# Shaping a nanobody against a bacterial cytosolic protein

How does a binder grip a surface where charged side chains, exposed backbone and greasy patches lie side by side? That was the problem posed by the helices and loops of our target, a bacterial cytosolic protein.

Here is the target: MTLVQYNQRYEEIIHADWPRNKKDKKLAELMTEMEQVYQIPMLRNEEWERENKRVIALYRKVSLSRSF

And the starting nanobody: EVQLVESGGGVVQPGGSLRLSCAASGFTFSFFTMYWYRQAAGIERELIAAIRGSGETYYVDSVKGRFTISRDNSENTMYLQMNSLRAEDTGLYYCARAPRGFKVSSSDSDRDTSWGQGTLVTVSS

In silico complex, binder last:
Amino acid sequence: MTLVQYNQRYEEIIHADWPRNKKDKKLAELMTEMEQVYQIPMLRNEEWERENKRVIALYRKVSLSRSF
Amino acid sequence: EVQLVESGGGVVQPGGSLRLSCAASGFTFSFFTMYWYRQAAGIERELIAAIRGSGETYYVDSVKGRFTISRDNSENTMYLQMNSLRAEDTGLYYCARAPRGFKVSSSDSDRDTSWGQGTLVTVSS
């Protein structure tokens, strides 16, 4: 799945007519898939982020959209 | 509300072992990456280990091979098994939940990071 396709999935989740807890589950699943596909470091890594700016930007947007 | 309670700290001789626990409540534990930090006197808190909801783990070099982080999502509990303890491992150990906004750095914590009160580990002869 390309980064554009991941962004489209994010937008579909955000705009879906779903209860908040279902959206949170879908956002968590999206994060897990991106972590595996892009090998996103578990800790902030400034060099990796500089080389992967578009990936980390989407990943953070997904993470920020989760409720508690 | 998010609550984290650390336990299992104590006094141990060099080369000894301790197992720390972090009981979590107030959020969906399995959705969040969890962290262990420690703070020695006169030093800022440092990240030592992390575990994703998936079970993927991370360790800083100073604890690799000696410490094992784990979680039981059904019990909302994270653990830190500490073996081969050294004097430099002395400190206050905190568990933390990942902030929603980004991953926590090894030397820094986000304002949105939830923290426990800490459990003291003392390694002395």

Every structure and outcome here was computed, and none was measured. Numbering runs sequentially along each chain, without an antibody scheme.

At the start, the binder's CDR1 loop lay against target Asp24, Lys25, Ala28 and Arg66. CDR2 covered Glu35, Met42 and Leu43, while CDR3 reached the target's tail, ending at Phe68. Each trial modified the best design so far, which we'll call the reference.

## Trial 1: Phe31Val

Next to the reference, the Phe31Val variant was predicted to bind about equally well. In CDR1, valine lost target Asp24 but kept Lys25, Ala28 and the backbone hydrogen bond to Arg66, which it now also leaned on. The ring seemed dispensable here, but the reference stayed.

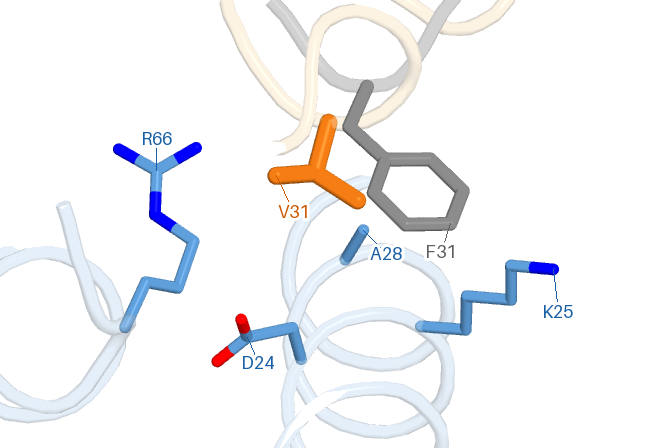
Phe31Val, old side chain gray and new orange, with target Asp24, Lys25, Ala28 and Arg66 in blue. The close-ups each come from a single predicted structure, whose polar contacts are dashed; a bond that most other predictions lack is treated as absent in the text.

## Trial 2: Arg100Phe

What Arg100Phe produced was far tighter predicted binding. This CDR3 arginine had hydrogen-bonded to target Ser63 and Arg66. In a shifted pose, phenylalanine lay against Tyr59 and Arg60, while binder Phe32 and Pro99 gained packing on target Phe68. A neutral ring probably suited this arginine-bearing patch better than another positive charge. This became the reference.

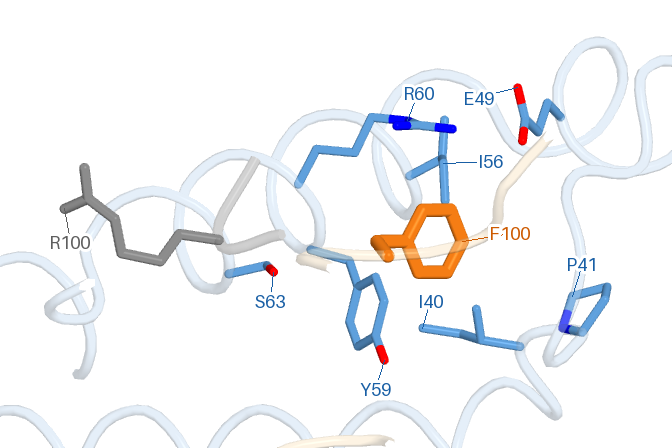
Arg100Phe near target Tyr59, Arg60 and Ser63, with the old binder overlaid on the new pose.

## Trial 3: Phe31Tyr and Pro99Tyr

With Phe31Tyr and Pro99Tyr in place, the modelled binder fell far short of the reference. Tyr31 kept the old contacts. In CDR3, Tyr99 still touched target Leu64 and Phe68 but lost proline's backbone hydrogen bond to Arg66. That cast suspicion on position 99, though neither substitution was isolated.

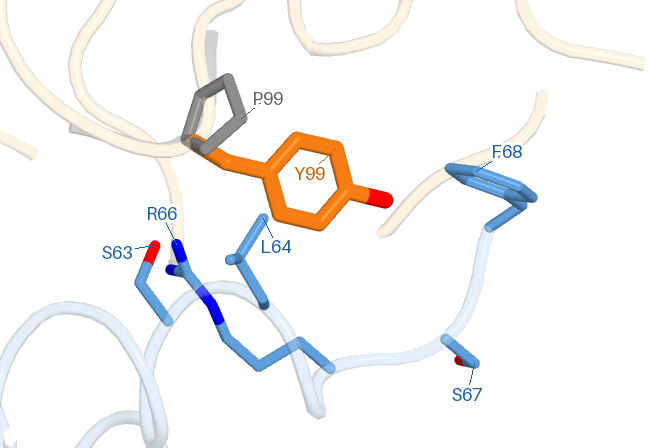
Pro99Tyr beside target Ser63, Leu64, Arg66 and Phe68.

## Trial 4: Phe32Tyr

Compared with the reference, the Phe32Tyr variant was predicted to bind worse. This CDR1 ring stayed on target Arg66 but lost Phe68, as did binder Pro99. In this setting, accommodating the hydroxyl may have disturbed packing around the target's tail.

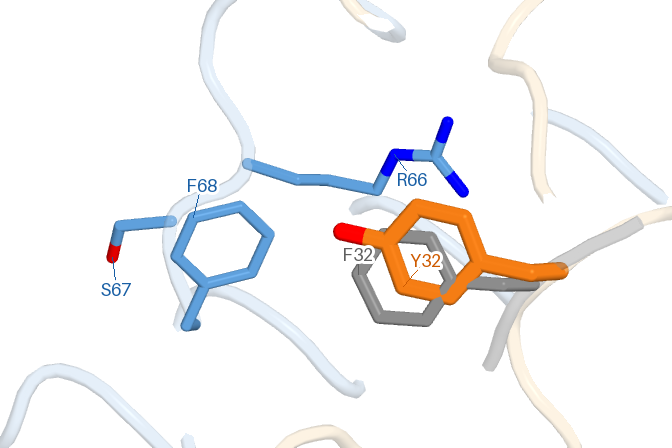
Phe32Tyr with target Arg66, Ser67 and Phe68.

## Trial 5: Thr28Asp and Pro99Asp

Thr28Asp with Pro99Asp gave much weaker computed binding. Position 28, in CDR1, lost its hydrogen bond to target Asn21. Asp99 kept only the backbone bond to target Ser63, giving up Leu64, Arg66 and Phe68. A carboxylate is a poor partner for greasy side chains, though either substitution could have hurt.

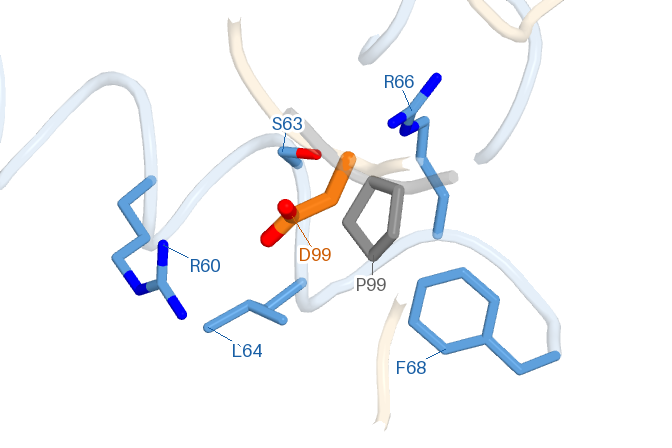
Pro99Asp near target Ser63, Leu64, Arg66 and Phe68.

## Trial 6: Thr28Asn and Ala98Phe

Carrying Thr28Asn and Ala98Phe, the binder was expected to underperform the reference. Asn28 lost the bond to target Asn21 and merely grazed Asp24. In CDR3, Ala98 had brushed target Phe68, while the bulkier Phe98 found no lasting partner.

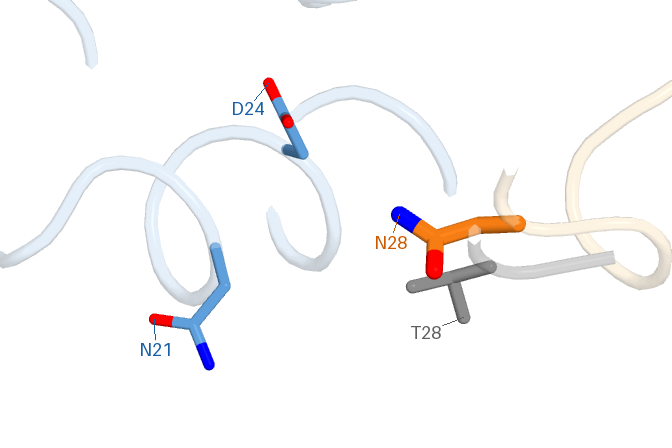
Thr28Asn beside target Asn21 and Asp24.

## Trial 7: Phe31Glu and Phe32Val

Against the reference, the variant with Phe31Glu and Phe32Val was predicted to bind far worse. The two CDR1 rings had spanned the target's Asp24 helix and its tail. Without them the binder could not be placed reliably, so there were no new contacts to interpret.

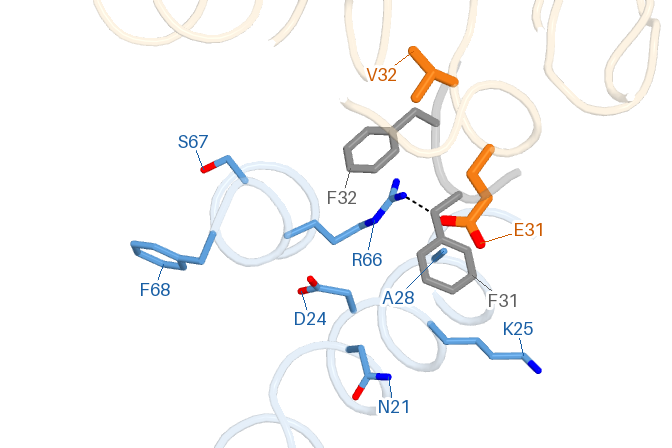
Phe31Glu and Phe32Val with target Asp24, Lys25, Arg66 and Phe68.

## Trial 8: Arg97Trp and Phe102Glu

What Arg97Trp and Phe102Glu produced in the model was weaker binding. Within CDR3, Trp97 preserved the contact with target Phe68, and position 102 went from skimming Leu43 and Arg44 to resting on Tyr59. Binder Phe100 meanwhile traded target Tyr59 and Arg60 for Leu64, possibly a poor exchange.

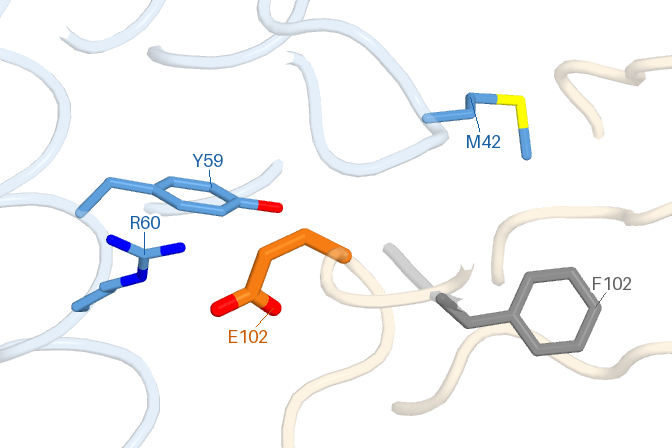
Phe102Glu near target Met42, Tyr59 and Arg60, with the old binder overlaid on the new pose.

## Trial 9: Ser54His and Phe102Asn

With Ser54His and Phe102Asn, the binder was predicted to trail the reference. Both positions turned glancing contacts into closer ones: His54, in CDR2, on target Thr32, and Asn102 on Met42, Leu43 and Arg44. But binder Arg52 lost its bond to target Pro41, and binder Pro99 left Leu64, perhaps outweighing those gains.

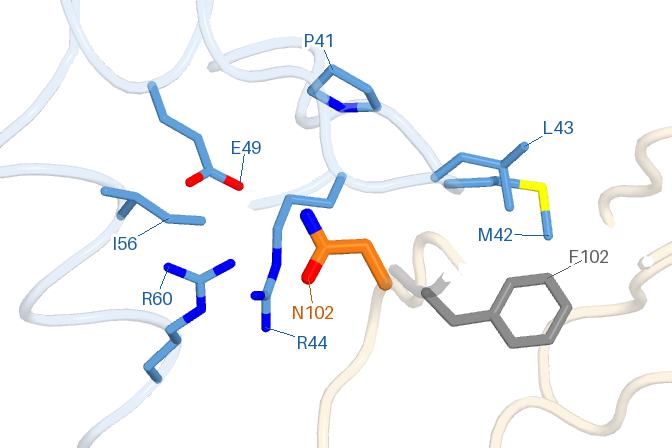
Phe102Asn near target Met42, Leu43 and Arg44, with the old binder overlaid on the new pose.

## Trial 10: Lys103Ile

Next to the reference, the Lys103Ile variant bound worse in the model. This CDR3 lysine had no stable partner in the reference, whereas isoleucine settled on target Met42 and Leu43. However, the pose shifted and binder Pro99 lost target Leu64. A sensible local match apparently carried a cost elsewhere.

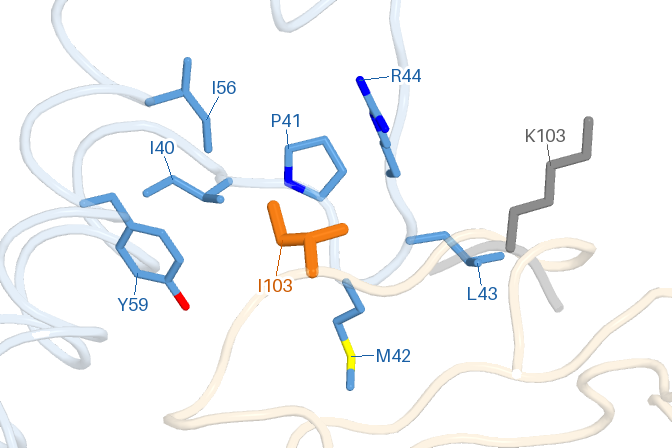
Lys103Ile near target Met42 and Leu43, with the old binder overlaid on the new pose.

## Trial 11: Glu56Ser and Phe102Asp

Glu56Ser and Phe102Asp produced far weaker predicted binding. In CDR2, the shorter Ser56 scarcely reached target Met42, and Asp102 lost the ring's faint touch on Leu43 and Arg44. Binder Arg97 and Pro99 also released target Phe68, and Phe100 released Arg60, suggesting a broad loosening of CDR3.

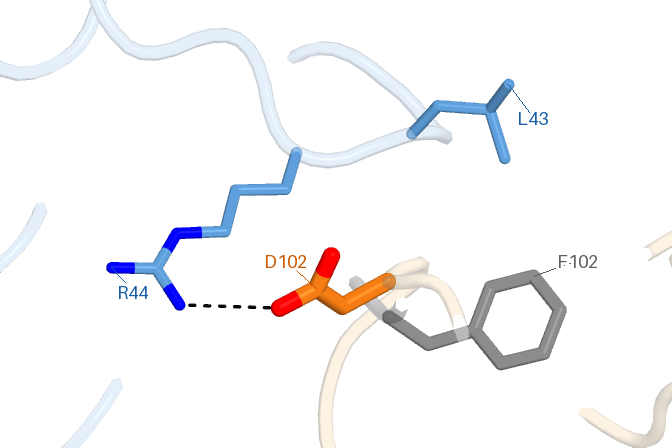
Phe102Asp with target Leu43 and Arg44.

## Trial 12: Phe32Tyr and Gly101Tyr

With Phe32Tyr and Gly101Tyr in place, the binder was predicted to outbind the reference by a wide margin. Tyr32 retained target Arg66 and Phe68 and added a hydrogen bond to the Ser67 backbone. Tyr101, like the glycine before it, only skimmed target Met42 and Arg44.

Remember that Phe32Tyr alone had done worse, so Gly101Tyr made the difference in that background. Its slight contacts did not explain why; perhaps replacing a flexible glycine steadied CDR3. Both substitutions joined Arg100Phe in the new reference.

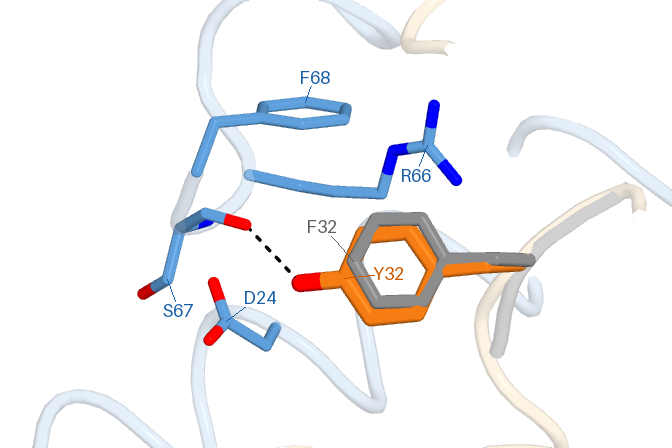
Phe32Tyr beside target Asp24, Arg66, Ser67 and Phe68.

## Trial 13: Arg52His and Val104Trp

Beside this reference, the variant with Arg52His and Val104Trp was expected to bind far worse. Arg52, in CDR2, had formed a salt bridge with target Glu35 and hydrogen bonds to the Ile40 and Pro41 backbone. Val104, in CDR3, had made no consistent contact. A shorter, mostly neutral histidine probably could not replace that network, but no trustworthy pose emerged and the tryptophan may also have interfered.

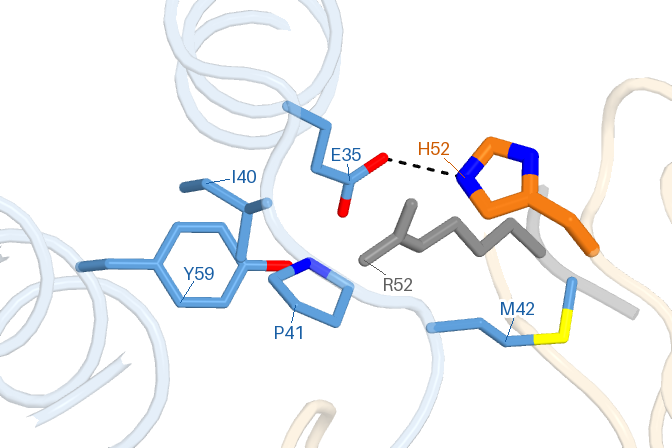
Arg52His with target Glu35, Ile40, Pro41 and Met42.

## Trial 14: Pro99Arg and Phe100Arg

What Pro99Arg and Phe100Arg brought was much weaker computed binding. Arg99 lost target Leu64 and Phe68 and hardly reached Ser63. Arg100 exchanged packing on target Arg60 and Ser63 for a bond to the Arg66 backbone. Two added positive charges near the target's arginines were plausibly unwelcome.

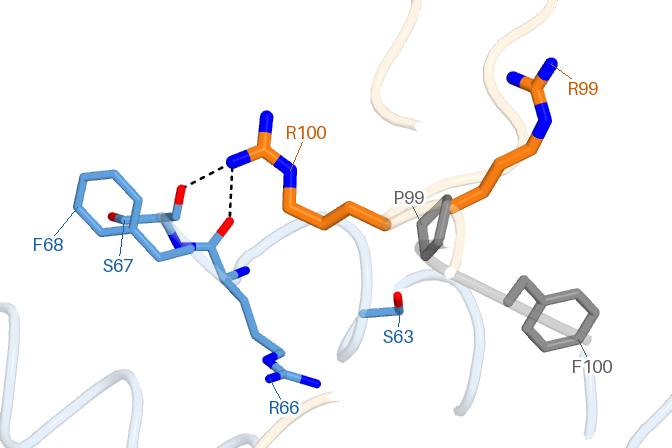
Pro99Arg and Phe100Arg near target Ser63, Arg66 and Phe68, with the old binder overlaid on the new pose.

## Trial 15: Tyr32Phe and Phe100Arg

With Tyr32Phe and Phe100Arg, the modelled binder fell far behind the reference. Position 32 lost target Ser67 and Phe68, and in a shifted pose Arg100 returned to the tail. Only Tyr101 distinguished this design from the start, and it evidently could not sustain the improvement alone.

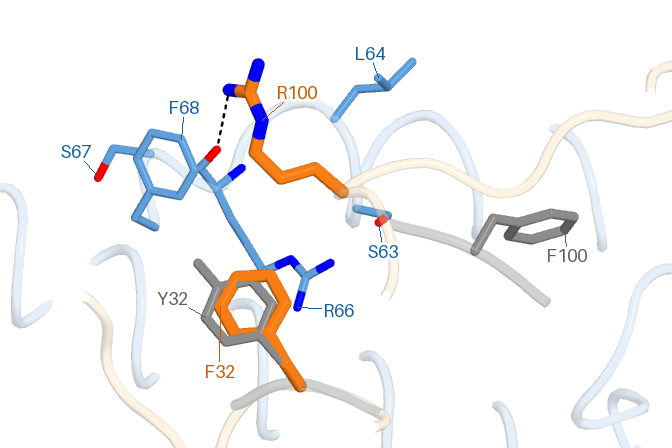
Tyr32Phe and Phe100Arg near target Arg66, Ser67 and Phe68, with the old binder overlaid on the new pose.

## Trial 16: Thr28Lys and Pro99Ser

Relative to the reference, the variant with Thr28Lys and Pro99Ser was predicted to bind far worse. Lys28 swapped the bond to target Asn21 for contact with Phe68. Ser99 made backbone bonds to target Ser63 and Arg66 but lacked proline's packing on Leu64 and Phe68. Binder Tyr32 also lost its bond to Ser67, so the damage may have spread along the target's tail.

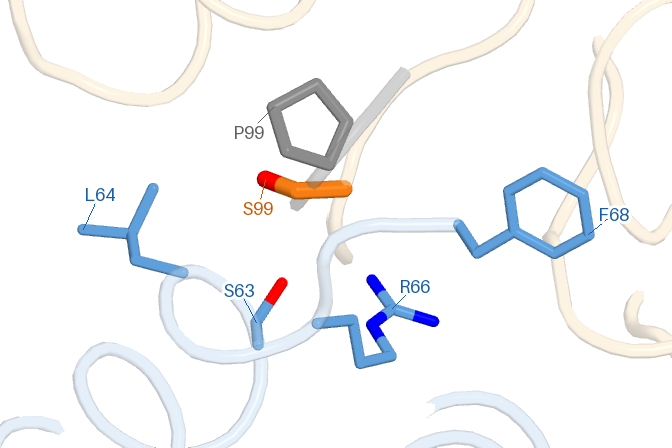
Pro99Ser beside target Ser63, Leu64, Arg66 and Phe68.

## Trial 17: Arg97Tyr and Tyr101Pro

Arg97Tyr with Tyr101Pro yielded far weaker predicted binding. Tyr97 lost arginine's contact with target Phe68, while position 101 moved from grazing Met42 and Arg44 onto target Met31 and Tyr59. Binder Thr28, Tyr32 and Pro99 each lost a contact too. Proline may have reshaped CDR3, though the two effects could not be separated.

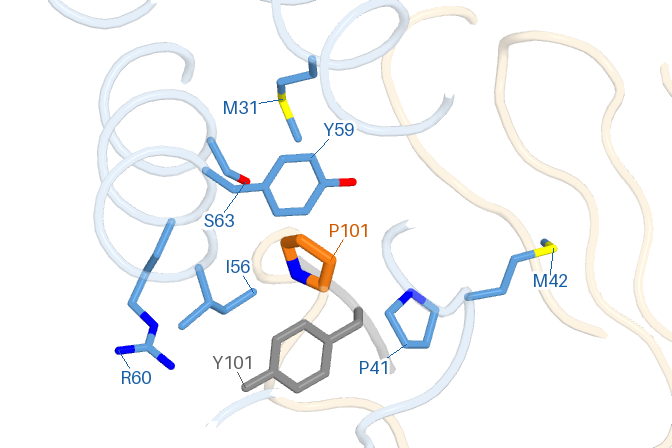
Tyr101Pro near target Met31, Met42 and Tyr59.

## Arg100Phe, Phe32Tyr and Gly101Tyr together

The best design came from trial 12. It had a confidently modelled interface and was predicted to bind far better than the start.

Its sequence was: EVQLVESGGGVVQPGGSLRLSCAASGFTFSFYTMYWYRQAAGIERELIAAIRGSGETYYVDSVKGRFTISRDNSENTMYLQMNSLRAEDTGLYYCARAPFYFKVSSSDSDRDTSWGQGTLVTVSS

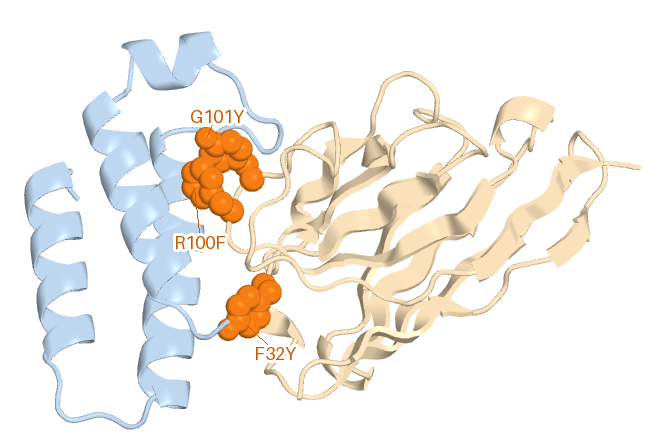
The whole complex, target pale blue and binder pale orange, with the Phe32Tyr, Arg100Phe and Gly101Tyr side chains as orange spheres.

So what did this target want? The predictions most clearly favored a neutral aromatic ring over arginine at binder position 100, beside target Arg60. Around target Leu64 and the tail, they favored packing from binder Pro99 and Arg97, plus a hydrogen-bonding Tyr32 when Tyr101 accompanied it. They also favored keeping the binder's small, polar Thr28 by target Asn21 and its long, positive Arg52 by Glu35. The evidence for positions 28, 52, 97 and 99 came only from paired substitutions. Position 31 accepted a smaller hydrophobic residue in the starting design.

The predictions argued against charge at binder positions 99 and 102, again from pairs, and against removing both CDR1 rings at 31 and 32. They also disfavored new local contacts that came at the expense of the hold on target Leu64 and Phe68.